# Designing a nanobody against an Actinomycetes ferredoxin

The target is a ferredoxin from Actinomycetes, possibly just one domain of it: MPYVWWQSEYDLQCHAFSLDQTDGSRSFYEAVCEHSVPDERVSRAQAGALCTTCLIKVGTELPDVRWRV

The starting nanobody, numbered sequentially along its chain: QVQLVESGGGLVQAGGSLRLACIASGRTISDLNMAWFRQAPGKEREFVAAIMNDGDTTYYGESVKGRFTISRDNAKNTVYLQMNRLKPEDTAVYFCAAVEPVGDANDWLRVPYFWGQGTQVTVSS

All the structures and binding effects here come from computation rather than measurement.

## CDR3 against the target's helix and strand

Is Y113W a gain or a loss for binding? It is predicted to be a large loss. In the starting design, Tyr113 in the binder's CDR3 hydrogen-bonds to the backbone of target Leu55 and nestles among Leu55, Val58, Gly59, Leu62 and Val69. With tryptophan, the complex can't be modelled reliably. The double ring may be too bulky for this spot along the helix.

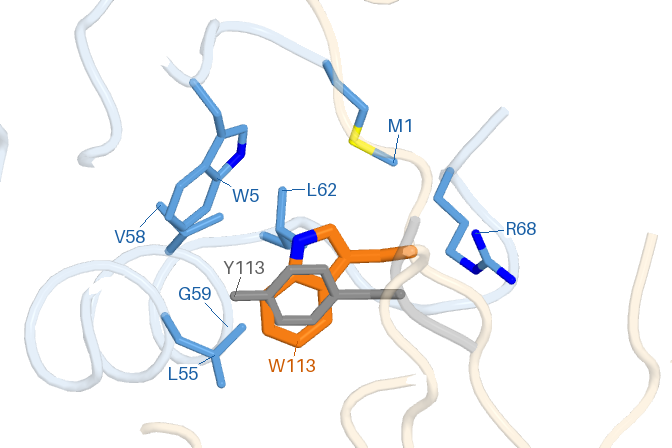
Y113W near target Leu55, Val58, Gly59 and Leu62, with the old side chain in gray, the new one in orange and target residues in blue. Throughout, dashed lines are the polar contacts of just the one model drawn; the discussion ignores those that don't recur across predictions.

What does V111E do to affinity? It lowers predicted affinity sharply. The binder's Val111, also in CDR3, rests against target Trp5 and Leu50 and forms a backbone hydrogen bond with Val69. The glutamate variant finds no convincing way to dock, plausibly because a charge is costly to bury between greasy side chains.

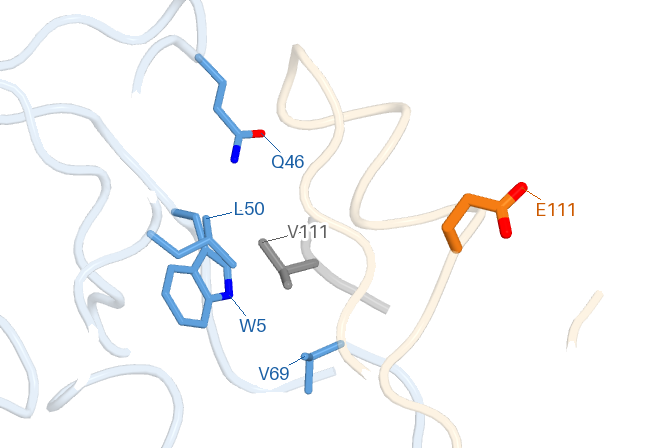
V111E overlaid on the earlier pose, beside target Trp5, Gln46, Leu50 and Val69.

What's the call on Y113H: keep, cut or indifferent? Cut, since modelled binding gets much worse. Histidine is a ring too, but it yields no dependable binding pose. Being smaller and more polar, it probably makes a poor substitute for tyrosine against target Leu55, Val58 and Leu62.

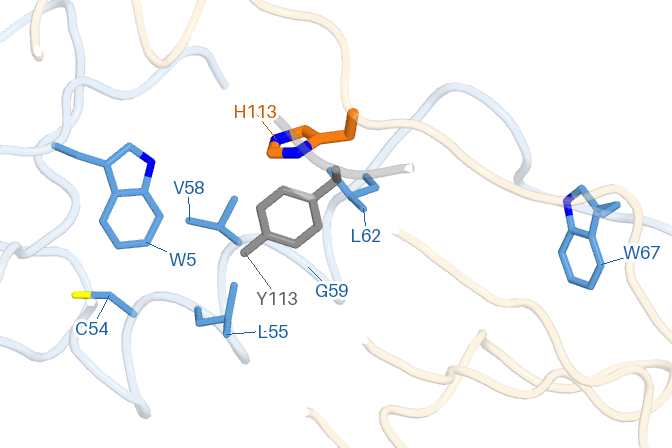
Y113H with target Leu55, Val58, Gly59 and Leu62.

## The middle of CDR3

Would dropping G103R mean missing a better binder? Yes, it is predicted to bind better, and it becomes the current lead. The binder's Gly103 has only its backbone to offer, which hydrogen-bonds to target Gln46. Arginine instead bonds to the backbone of Arg44 and Ala45 in the same target loop. Its long reach and hydrogen-bond donors likely suit exposed carbonyls, even with a target arginine nearby.

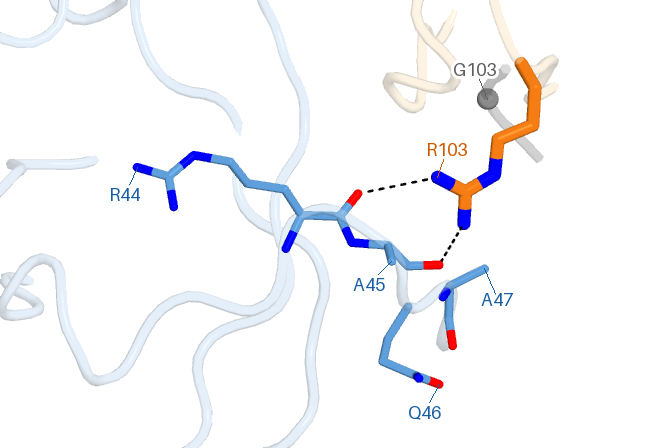
G103R by target Arg44, Ala45, Gln46 and Ala47, with the old binder overlaid on the new pose.

## CDR3 along the target's strand

Does V111H weaken binding? Yes, severely, according to the prediction. The current lead still tucks its Val111 against target Trp5 and Leu50, whereas the histidine variant has no trustworthy placement. A wider, polar ring seems ill suited to this hydrophobic niche even without glutamate's negative charge.

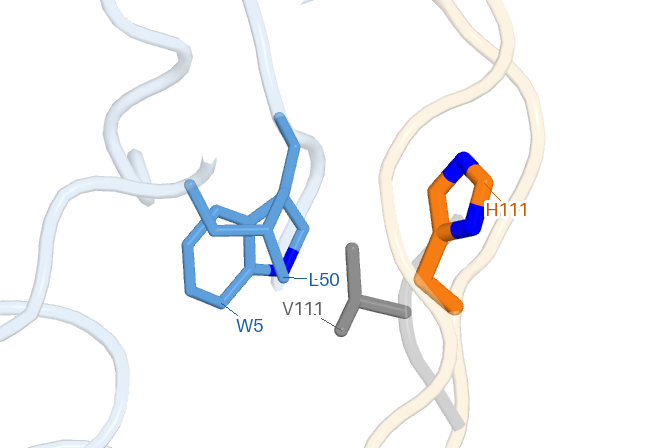
V111H overlaid on the earlier pose, next to target Trp5 and Leu50.

Should we keep W108L or drop it? Either way, computed binding hardly shifts, so the current lead stands. The binder's Trp108 leans on target Val4 and Thr22, while leucine makes no lasting contact. That suggests this big CDR3 ring contributes less than its size implies.

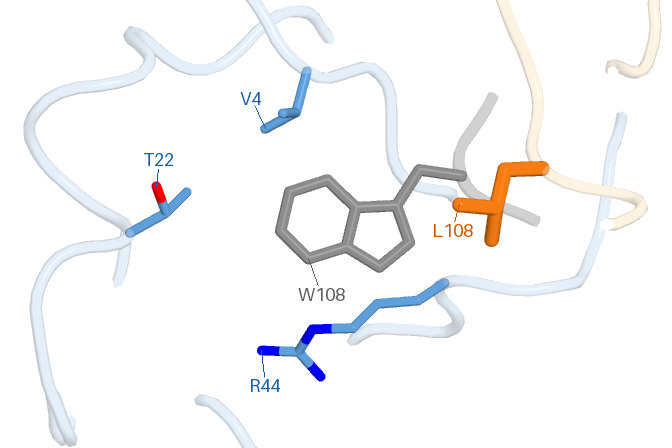
W108L near target Val4, Thr22 and Arg44.

## CDR1, CDR2 and the target's N-terminus

Does N33D/T57S come out as a gain or a loss? It is a predicted gain, and both swaps join G103R in the current lead. Binder residue 33, in CDR1, touches target Leu55 as either asparagine or aspartate. Residue 57, in CDR2, has no persistent target contact as threonine or serine. These contacts don't explain the improvement, and neither swap can take the credit alone.

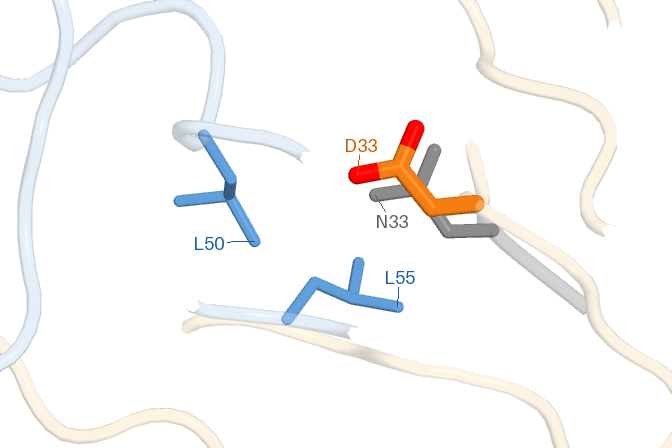
N33D beside target Leu50 and Leu55.

How does P112Y affect affinity? It leaves predicted affinity about unchanged and isn't carried forward. Pro112 in the binder's CDR3 only grazes target Met1, and tyrosine settles against it properly. Binder Trp108 also trades target Leu19 for Trp6, while Pro101 loses target Leu50 and Arg103 loses its bond to Arg44. The gains and losses may simply cancel.

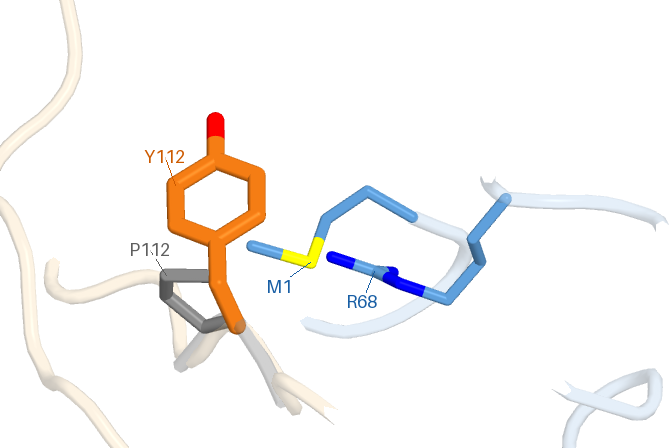
P112Y with target Met1 and Arg68.

Is D33V/R110T a keep, a cut or a toss-up? A cut, as modelled binding worsens. Valine at binder position 33 still meets target Leu55. In CDR3, however, Arg110 hydrogen-bonds to the backbone of target Met1 and Tyr3 and lies against Met1 and Val4, whereas threonine just brushes Met1. Binder Trp108 also loses target Leu19. The shorter reach at 110 is a plausible cause, though the pairing leaves the blame unsettled.

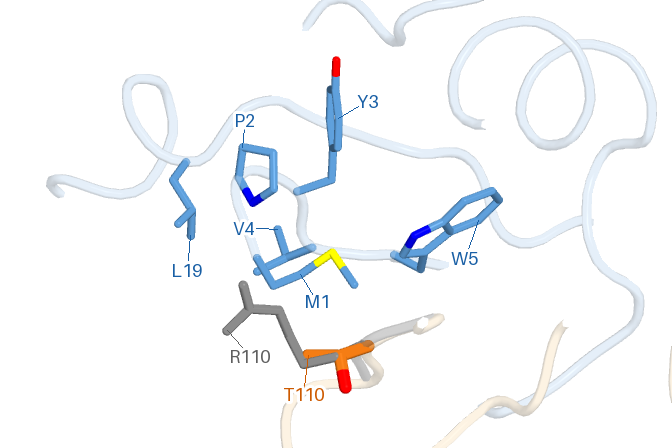
R110T beside target Met1, Tyr3, Val4 and Leu19.

Would passing over D33E mean missing a better binder? No, binding is expected to decline. Glutamate keeps both the charge and the contact with target Leu55, but CDR3 rearranges its contacts. Binder Arg103 gives up its bonds to target Arg44 and Ala45, Arg103 and Asp104 engage Gln46, and Trp108 exchanges Leu19 for Trp6. The extra length at position 33 may be nudging that loop into a less favorable fit.

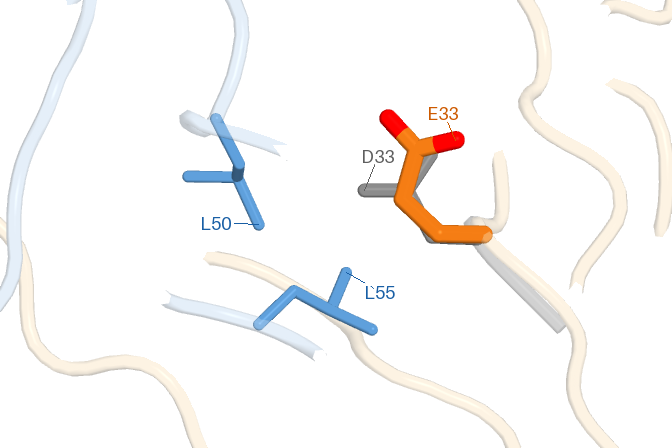
D33E next to target Leu50 and Leu55.

Does Y59F weaken binding? No, predicted binding looks much the same, and the current lead stays. Tyr59 in the binder's CDR2 sits against Thr52 on the target helix, and so does phenylalanine. The hydroxyl appears to add little.

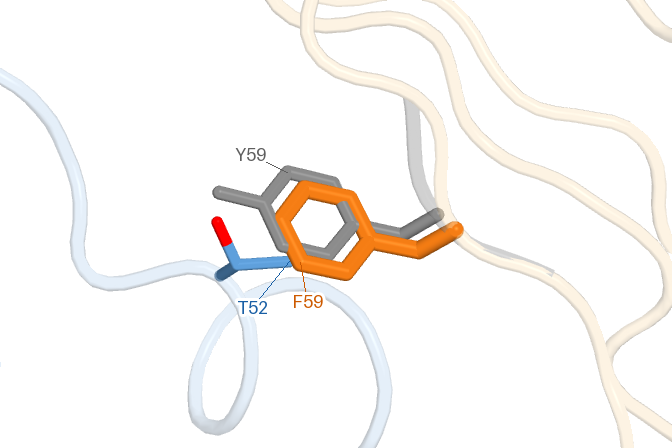
Y59F against target Thr52.

## Around target Leu50 and the helix

Would you keep the V111M variant or drop it? Drop it, because computed binding suffers badly. Methionine still touches target Trp5 and Leu50, but other binder residues let go: Met52 loses target Thr52, Pro101 loses Leu50 and Leu109 loses Cys14. Hydrophobicity alone is apparently not enough here, and the longer side chain may prop the surfaces apart.

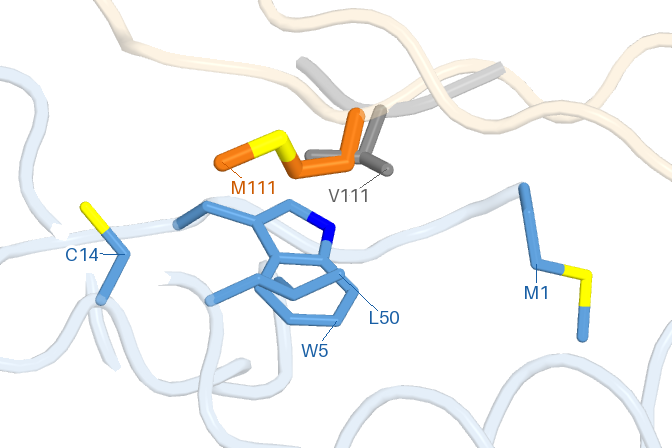
V111M among target Met1, Trp5, Cys14 and Leu50.

Is Y113P likely to help or hurt? It is predicted to hurt a great deal. The binder's Tyr113 covers target Leu55, Val58, Gly59 and Leu62 and bonds to the Leu55 backbone, while the proline variant gives no credible complex. Proline presumably can't span that patch, and it also constrains the CDR3 backbone.

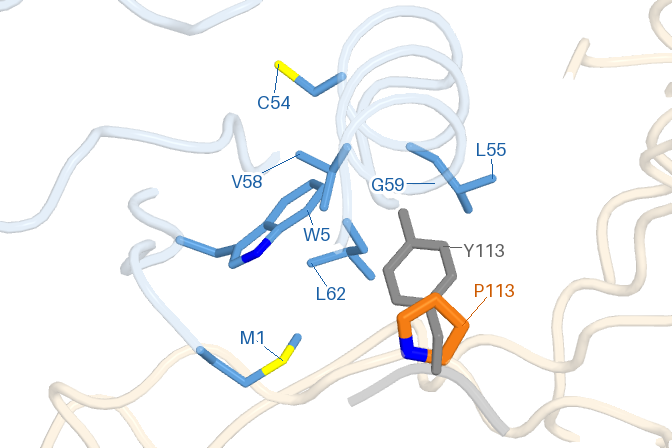
Y113P overlaid on the earlier pose, facing target Leu55, Val58, Gly59 and Leu62.

What happens to affinity with V99T? Predicted affinity falls steeply. Val99, near the start of the binder's CDR3, presses against target Leu55, and with threonine the docking becomes uncertain. The two side chains have almost the same shape, so the likely problem is a hydroxyl where the leucine favors a methyl group.

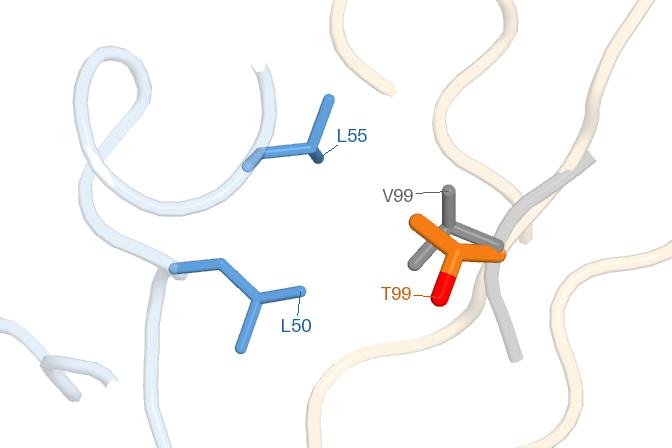
V99T overlaid on the earlier pose, near target Leu50 and Leu55.

What's the verdict on Y59N? Indifferent, since modelled binding is essentially flat, and the binder keeps its tyrosine. Asparagine still reaches target Thr52, although binder Trp108 slips off target Leu19. Together with the phenylalanine step, this suggests that position 59 needs neither tyrosine's hydroxyl nor its ring.

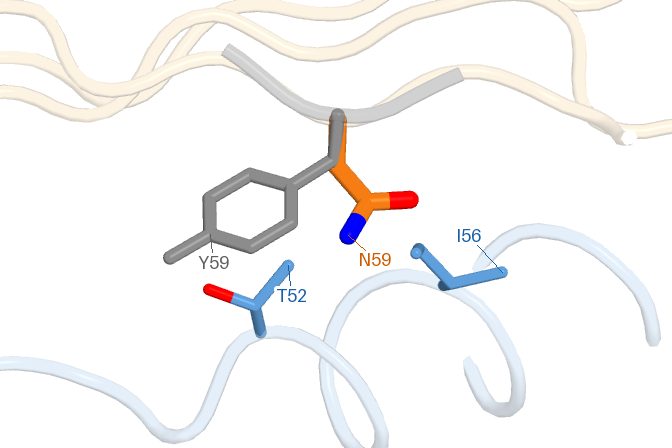
Y59N with target Thr52 and Ile56.

Would leaving out L109I/Y113F cost us a better binder? No, it is expected to bind about as well as the current lead, which stays. Isoleucine at binder position 109 preserves the packing and backbone hydrogen bond with target Trp5 but loses Cys14. Phe113 covers the same target residues as tyrosine, without the bond to Leu55. Elsewhere, binder Trp108 trades target Leu19 for Trp6 and Arg44, and Arg103 loses its bond to Arg44.

Given the tryptophan, histidine and proline steps, the six-membered aromatic ring at 113 seems to matter more than its hydroxyl, although phenylalanine appears only in this pair.

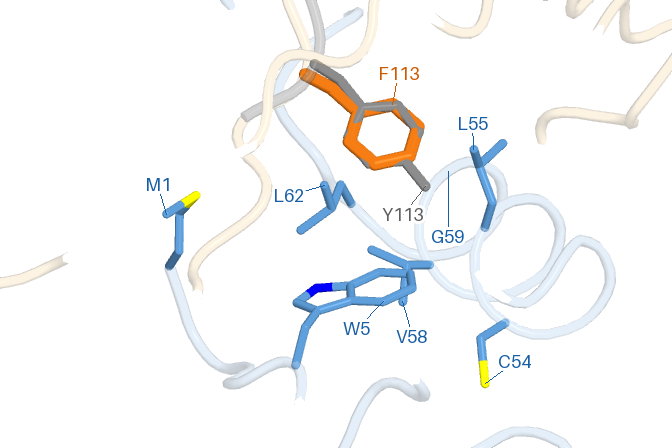
Y113F against target Leu55, Val58, Gly59 and Leu62.

Does V99P weaken binding? No, it strengthens predicted binding and is carried into the current lead. Proline at binder position 99 touches target Leu55 just as valine does, so the contacts alone don't account for the gain. Unlike threonine, it keeps the side chain nonpolar, and its ring may also hold the base of CDR3 in a useful shape.

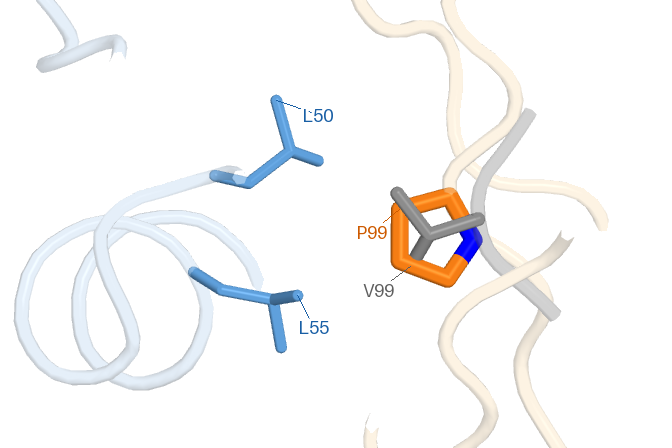
V99P beside target Leu50 and Leu55.

Should Y59D/V111D stay or go? It should go, as computed binding suffers heavily. In the current lead, Tyr59 meets target Thr52 and Val111 meets Trp5 and Leu50, but with both aspartates no reliable arrangement emerges. Position 111 is the likelier cause, given the earlier swaps there and the tolerance at 59, though this step can't separate the two.

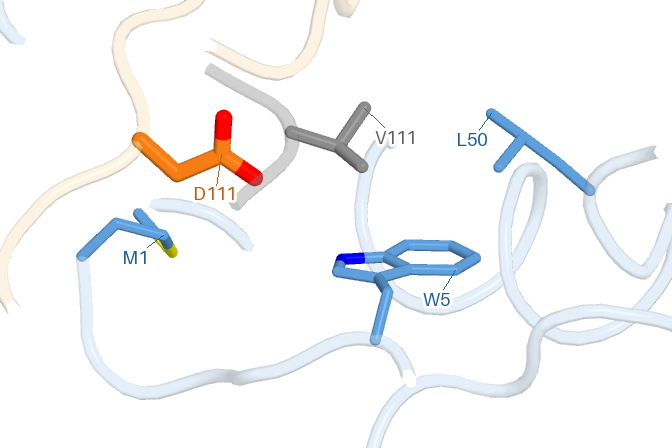
V111D overlaid on the earlier pose, near target Met1, Trp5 and Leu50.

## What this target wants from a binder

The best design overall carries N33D/T57S/V99P/G103R. It is predicted to bind far better than the starting nanobody, with a confidently modelled interface.

Its sequence: QVQLVESGGGLVQAGGSLRLACIASGRTISDLDMAWFRQAPGKEREFVAAIMNDGDSTYYGESVKGRFTISRDNAKNTVYLQMNRLKPEDTAVYFCAAPEPVRDANDWLRVPYFWGQGTQVTVSS

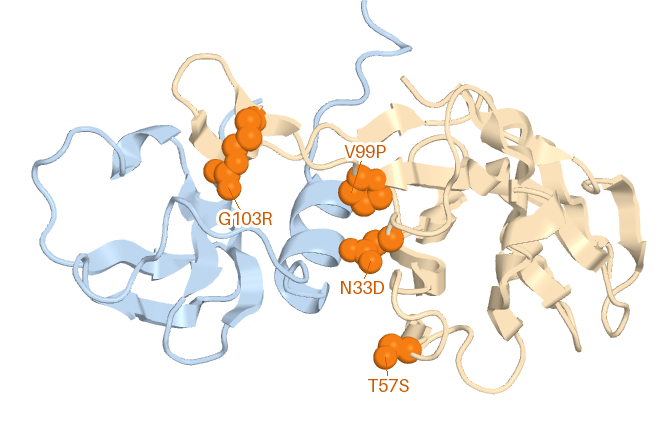
The final complex, with the target in pale blue, the binder in pale orange and the side chains that differ from the start as orange spheres.

The predictions favor a closely fitted, hydrophobic CDR3 core. That means compact valine at binder position 111 against target Trp5 and Leu50, and tyrosine or perhaps phenylalanine at 113 across Leu55, Val58, Gly59 and Leu62. Position 99 calls for a small nonpolar residue against target Leu55, with proline the best of those tried.

Around that core, they favor arginine at 103 to reach the backbone of target Arg44 and Ala45. Aspartate at 33 with serine at 57 is supported as a pair, and Arg110 near the target's N-terminus looks worth keeping. Binder residue 109 holds a backbone bond to target Trp5, while framework Phe37, Arg45 and Phe47 meet the helix and the loop after it, though those three are untested. Positions 59, 108 and 112 appear more forgiving.

The predictions argue against charged, polar or longer side chains at 111, tryptophan, histidine or proline at 113, threonine at 99 and glutamate at 33. Keeping or adding a local contact is no assurance of better predicted binding when neighboring residues lose theirs.